Our target is a phage tail assembly protein, with this sequence: MVQVRVHETPSAVAESPVKSDQVRDASGRVITLRELDPVQESRLTVAVGPEMAINVMYMNMYAFPAAAVADIDGEEYPLPQNPKQIEGMLAILGKSGLKAISASLRARAKDEDDEATATAAKN

We start from this 92-residue minibinder: SEEEVLELEGQIEFRYQQLYNIEVLIPKLREQLGIAEEIGDFKHAEQIRRLIEQLKRVYPRIQREIEELEGELARAIREYAREQGFTGEEEE

Backbone model:
Amino acid sequence: MVQVRVHETPSAVAESPVKSDQVRDASGRVITLRELDPVQESRLTVAVGPEMAINVMYMNMYAFPAAAVADIDGEEYPLPQNPKQIEGMLAILGKSGLKAISASLRARAKDEDDEATATAAKN
Amino acid sequence: SEEEVLELEGQIEFRYQQLYNIEVLIPKLREQLGIAEEIGDFKHAEQIRRLIEQLKRVYPRIQREIEELEGELARAIREYAREQGFTGEEEE
């Protein structure tokens, strides 16, 4: 993406989010996402503790998205190591940040389906 | 009351989901425990081992909570059925 001819004069270059690891939320913040490897996922599972680790909805909707935040507008954030750090990141993200992250994750999961769906149509 | 029955049913369902999640999570944690030991991350391996032991203790605790809730649900259902068919509330 970065190598794309900027030269796509369209202002999209000036403001466009990069395709790789960044999203823009509704408040205009640029959030850089990290991809967790299985070791980092297990560290997060330990960090949330047994009661929350077995709540798949909590993990998928809140803990993993919070842990995915590497940077917001240039300010770096490490992997959360306890529930308080997860809650702190959720407070920073707010609804707009979480929505943007969730939309990015859903969009990537739908890449395979969108090709088939776009063919079918419009009805 | 109908509200109580619905709440108890939801609480029981939630706990059955927790049991299933433990059954899925422990094998995944054992795999990660082996990896942590293989790469020499022994602090993380210890944390995983502790989490597995905690989950093993949580499991029977949740089973007991389900049993207690099922007893409460049975009572609530009988009271709701009486309200529907009898309508006379017992004087407190």

The site is a mostly helical stretch of the target. Pro38, Ser42 and Arg43 lie toward one end, Thr45, Val46 and Pro50 in the middle, and Glu51, Ala53 and Ile54 toward the other end. The binder covers it with two helices and their connecting loop.

Every structure and outcome here comes from computational prediction, and none from an experiment. We compare each mutant of the binder with the parent sequence, meaning the best design so far.

## Mutant 1: positions 18, 41 and 61

We begin with Gln18→Thr, Asp41→Ser and Arg61→Gly, and the model finds binding far less likely. In the parent sequence, Gln18 rests against target Ile54, while Asp41 and Arg61 form salt bridges with target Arg43 and Glu51. The mutant cannot be placed reliably. Losing both charge pairs is a plausible cause, though we cannot separate the substitutions.

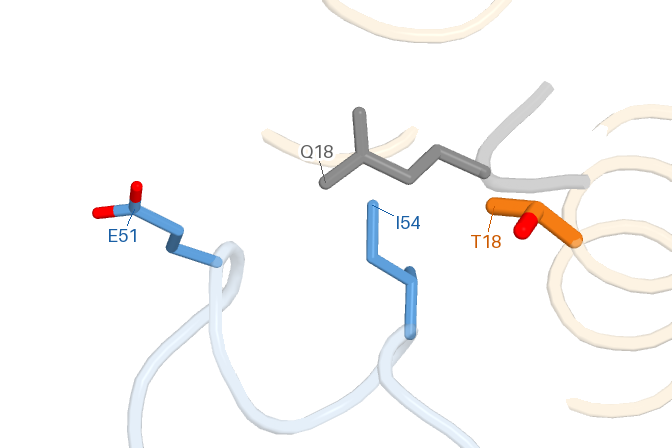
Gln18→Thr is shown with target Glu51 and Ile54, the old side chain in gray, the new in orange and the target residues in blue. Dashes in these pictures mark polar contacts in a single prediction; only those that persist from model to model count as bonds in the text.

## Mutant 2: positions 18 and 55

Gln18→Phe with Leu55→Trp is expected to give a far weaker binder. The original residues meet target Ile54 and Pro50, from the first and second helices respectively. Large rings may crowd this region, but we have no dependable complex in which to check.

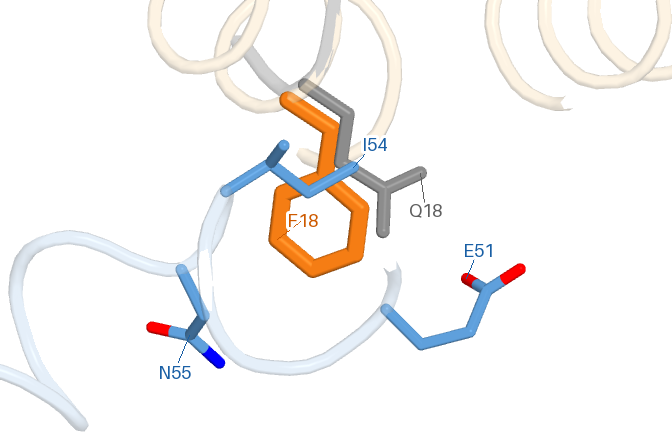
Gln18→Phe, laid onto the earlier design's pose, appears with target Glu51, Ile54 and Asn55.

## Mutant 3: positions 18 and 55 again

Now take Gln18→Val and Leu55→Tyr. By the model, this pair is also far less likely to bind, and its position on the target is uncertain. Valine is a poor helix former, and tyrosine may fit badly where leucine meets target Pro50. Either could contribute.

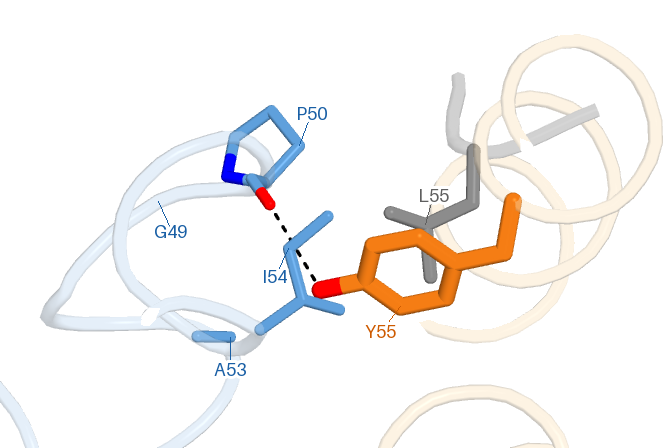
Leu55→Tyr is drawn with target Gly49, Pro50, Ala53 and Ile54.

## Mutant 4: positions 44 and 53

His44→Leu and Glu53→Arg, both in the second helix, leave predicted binding about the same. Leucine stays against target Arg43 but gives up histidine's hydrogen bond and packing with target Ser42, and binder Gln32 loses target Pro38. Perhaps in compensation, binder Lys28 pairs with target Glu41 and binder Ile48 reaches Ser42. Binder position 53 makes no lasting contact either way. We keep the parent sequence.

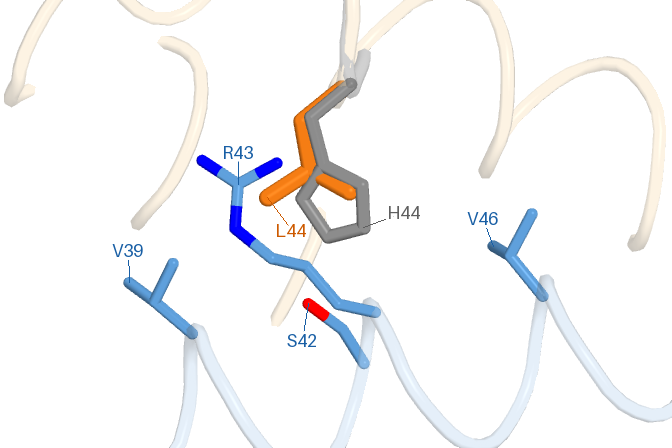
His44→Leu appears with target Val39, Ser42, Arg43 and Val46.

## Mutant 5: positions 35 and 55

With Ile35→Ala and Leu55→Ala, we expect a much weaker binder. Ile35 only grazes target Val39, whereas Leu55 sits against target Pro50, and with both shortened no convincing complex emerges. Larger and smaller replacements for Leu55 have now fared badly, suggesting that leucine's size suits the spot, although it never changes alone.

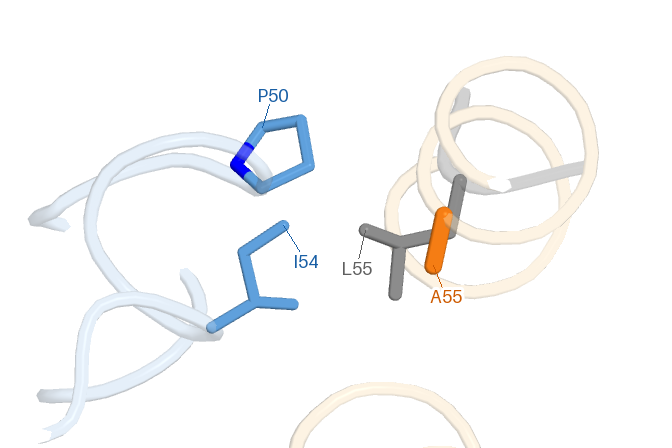
Leu55→Ala is shown with target Pro50 and Ile54.

## Mutant 6: positions 47 and 86

Gln47→Asp and Phe86→Tyr make the design more likely to bind, by the model. Position 47, in the second helix, touches target Val46 before and after, and loop position 86 has no stable contact with the target. The contacts do not explain the gain. Both substitutions enter the parent sequence.

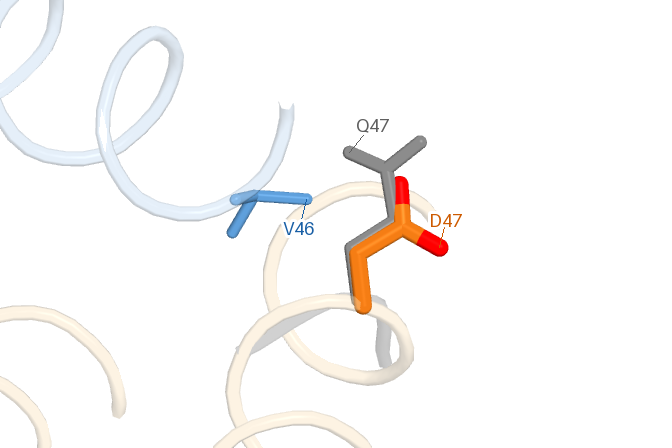
Gln47→Asp is drawn beside target Val46.

## Mutant 7: positions 14, 22 and 61

The combination of Phe14→Met, Ile22→Leu and Arg61→Lys is expected to bind more weakly. Leu22 preserves the contact with target Ile54, but Met14 loses a glancing touch on target Asn55, and Lys61 drops the salt bridge to target Glu51. Lysine keeps the positive charge, so arginine's reach and hydrogen-bonding geometry may matter.

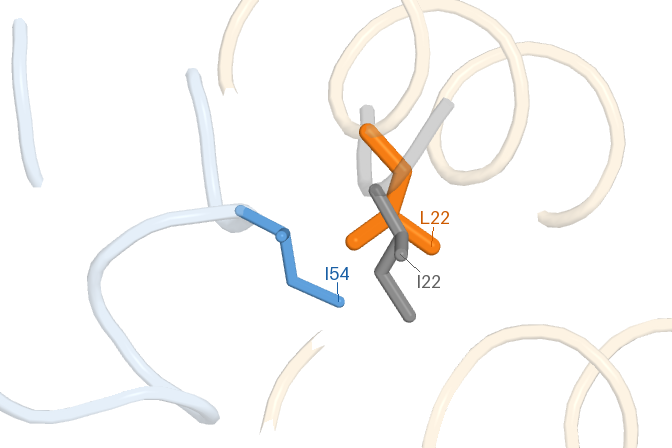
Ile22→Leu appears beside target Ile54.

## Mutant 8: positions 7 and 13

After Glu7→Asp and Glu13→Ala, the model finds binding about as likely as before. Neither first-helix position engages the target consistently in either version, which fits that result. The parent sequence stays.

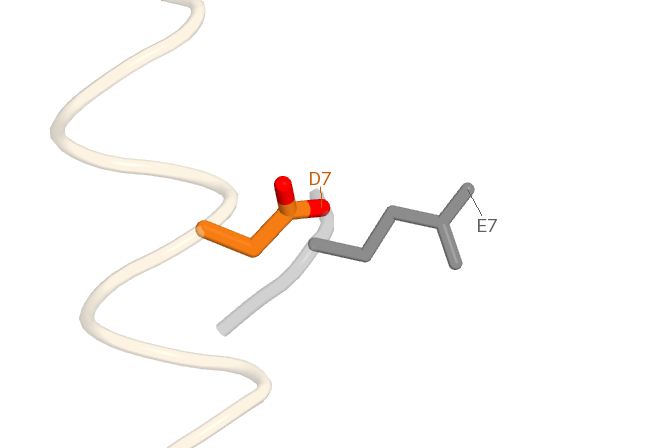
Glu7→Asp is shown with no target residue near enough to draw.

## Mutant 9: positions 1, 18 and 71

Next come Ser1→Gly, Gln18→Leu and Gly71→Ala, which are expected to make a stronger binder. Only position 18 contacts the target, still at Ile54. Leucine offers that hydrophobic residue a nonpolar partner, with less bulk than phenylalanine and a greater liking for helices than valine or threonine. That may explain the gain, but Ala71 could also steady the second helix. We carry all three forward.

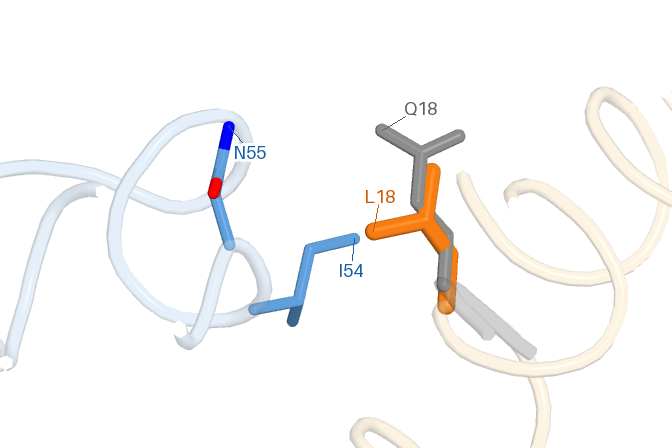
Gln18→Leu is drawn with target Ile54 and Asn55.

## Mutant 10: positions 21, 32 and 61

Asn21→Met, Gln32→Asn and Arg61→Gln make binding far less likely in the model. In the parent sequence, Asn21 hydrogen-bonds to the backbone of target Ile54. Methionine touches target Ile54 and Val56 but loses that bond. The shorter Asn32 keeps target Ser42 and loses Pro38, while neutral Gln61 no longer engages target Glu51. These losses probably add up.

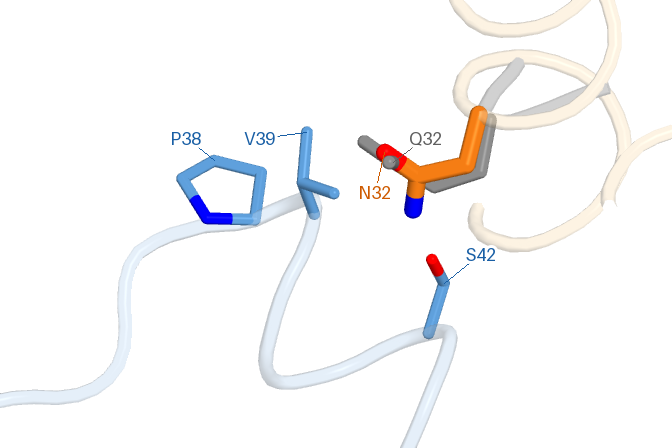
Gln32→Asn appears with target Pro38, Val39 and Ser42.

## Mutant 11: positions 41 and 51

A weaker binder is expected from Asp41→Glu with Leu51→Ala. Glutamate retains the salt bridge to target Arg43, so suspicion falls on position 51. There, leucine spans target Thr45, Val46 and Pro50, while alanine reaches only Pro50. Binder Leu25 also loses target Ala53. New contacts from binder Gln54 and Val58 to target Glu51 apparently do not make up the difference.

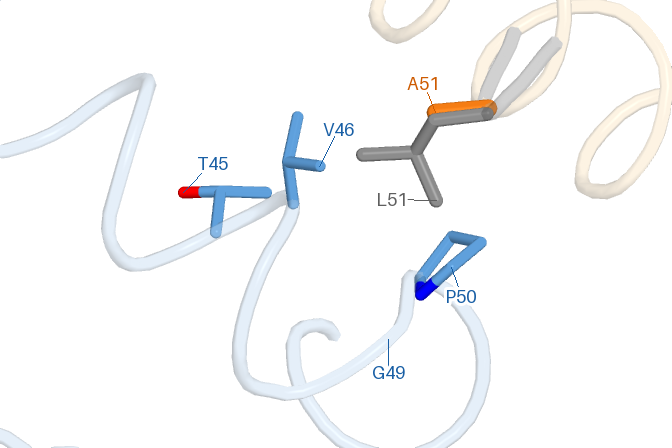
Leu51→Ala is shown with target Thr45, Val46, Gly49 and Pro50.

## Mutant 12: positions 18 and 21

With Leu18→Trp and Asn21→Glu, the modelled chance of binding falls. Both new residues touch target Ile54, and Glu21 adds target Val56, but the backbone hydrogen bond disappears. Unlike asparagine, charged glutamate has no side-chain hydrogen to donate. Binder Leu25 also loses target Ala53, perhaps because the larger side chains shift the first helix.

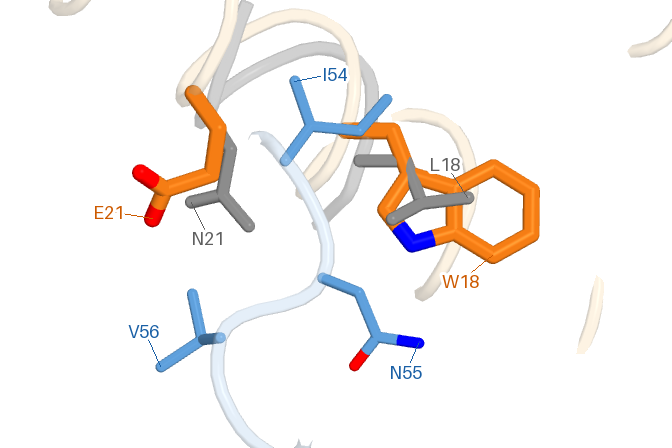
Asn21→Glu and Leu18→Trp are drawn with target Ile54, Asn55 and Val56.

## Mutant 13: positions 51 and 62

Leu51→Ile and Ile62→Met are expected to weaken binding. Isoleucine keeps target Val46 and Pro50 but trades Thr45 for Gly49, while binder Leu29 picks up target Thr45. Met62 loses a faint contact with target Ile54. Taken with the alanine mutant, this suggests that both shape and size matter at position 51, though neither mutant isolates it.

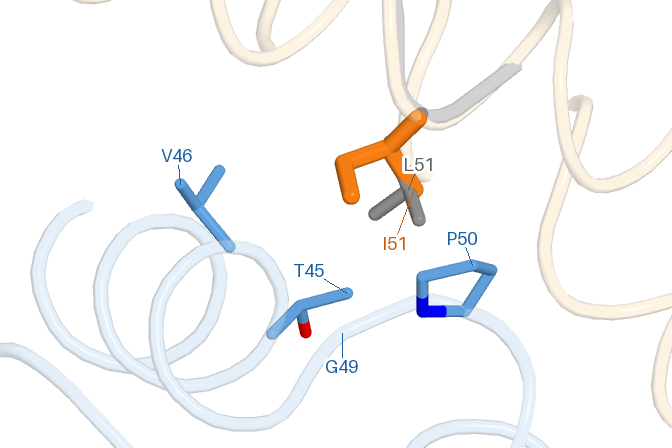
Leu51→Ile appears with target Thr45, Val46, Gly49 and Pro50.

## Mutant 14: positions 12, 18 and 47

Here we have Ile12→Thr, Leu18→Gln and Asp47→Gln, and the mutant is less likely to bind, by the model. The restored glutamines still meet target Ile54 and Val46, and position 12 has no regular partner on the target, so the contacts offer little explanation. The result is consistent with Leu18 or Asp47 being useful, but threonine might also destabilize the first helix.

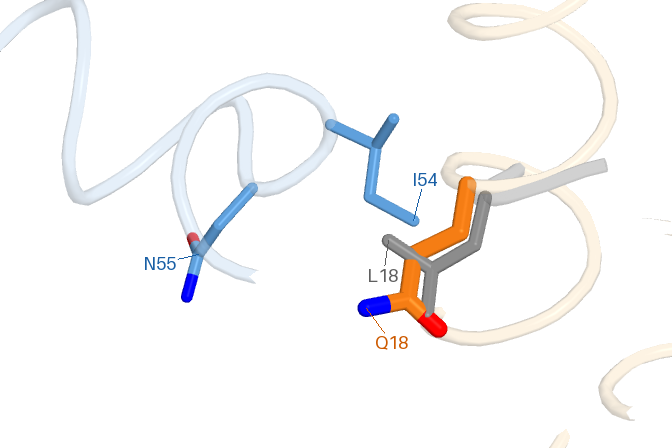
Leu18→Gln is shown with target Ile54 and Asn55.

## Mutant 15: positions 15 and 36

From Arg15→His and Ala36→Val, we expect a stronger binder. Valine reaches target Val39, where alanine had no lasting contact. Along the same helix, binder Asn21 gains target Val56, binder Leu29 gains target Thr45, and binder Lys28 forms a salt bridge with target Glu41. The added hydrophobic contact may help seat the helix, though His15, without a steady contact of its own, could act indirectly. Both substitutions join the parent sequence.

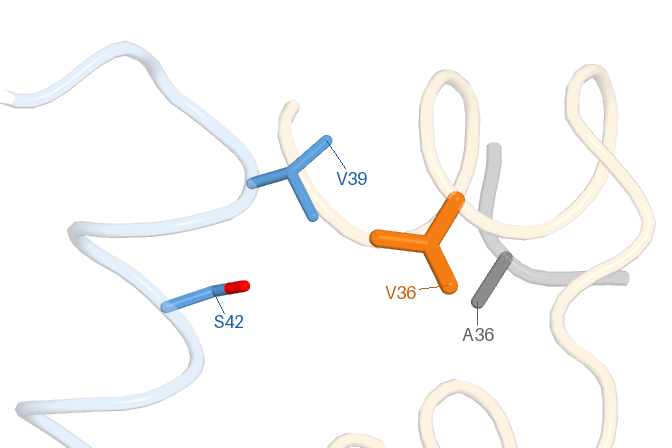
Ala36→Val is drawn with target Val39 and Ser42.

## Mutant 16: positions 25, 41 and 54

Leu25→Met, Asp41→Gln and Gln54→Val leave the design far less likely to bind, according to the model. Met25 keeps target Ala53 but exchanges Thr45 for Ile54. Gln41 offers target Arg43 a hydrogen bond in place of a salt bridge, and Val54 stays against target Pro50. The lost charge pair and altered central packing are both plausible causes.

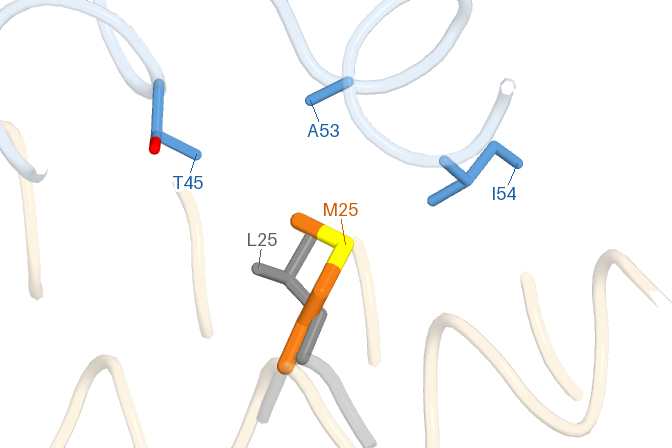
Leu25→Met appears with target Thr45, Ala53 and Ile54.

## The design we arrive at

Mutant 15 is the best overall, with this sequence: GEEEVLELEGQIEFHYQLLYNIEVLIPKLREQLGIVEEIGDFKHAEDIRRLIEQLKRVYPRIQREIEELEAELARAIREYAREQGYTGEEEE

It carries Ser1→Gly, Arg15→His, Gln18→Leu, Ala36→Val, Gln47→Asp, Gly71→Ala and Phe86→Tyr. Its interface is confidently predicted, and it is expected to be a far stronger binder than the starting design.

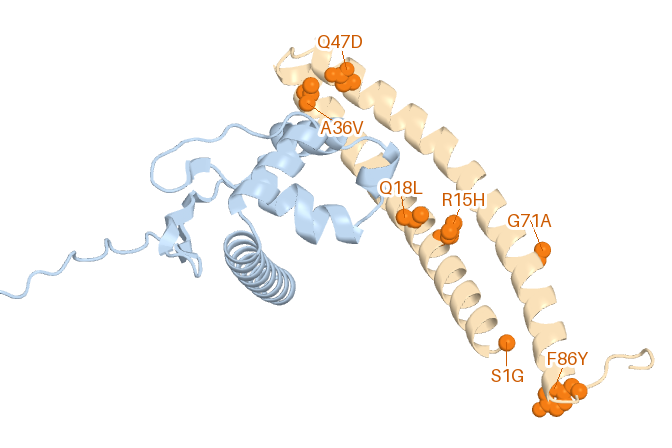
The final complex shows the target in pale blue and the binder in pale orange, with side chains that differ from the start as orange spheres.

So what does this target want? Because substitutions always come in groups here, preferences at single positions are inferences. The predictions favor a center of medium-sized hydrophobic side chains, with binder Leu25, Leu51 and Leu55 covering target Thr45, Val46, Pro50 and Ala53. Binder Leu18 and Ile22 extend that surface to target Ile54, while binder Gln32 and Val36 reach target Pro38 and Val39 at the other end.

Around this center, they favor specific polar partners: an acid at binder position 41 for target Arg43, arginine at 61 for target Glu51, and asparagine at 21 for the backbone of target Ile54. Binder Lys28 adds a salt bridge to target Glu41, and binder position 44 appears tolerant of leucine. The predictions argue against neutralizing binder positions 41 and 61, giving up Asn21's hydrogen bond, shrinking or reshaping the central leucines, and putting aromatic rings at positions 18 or 55.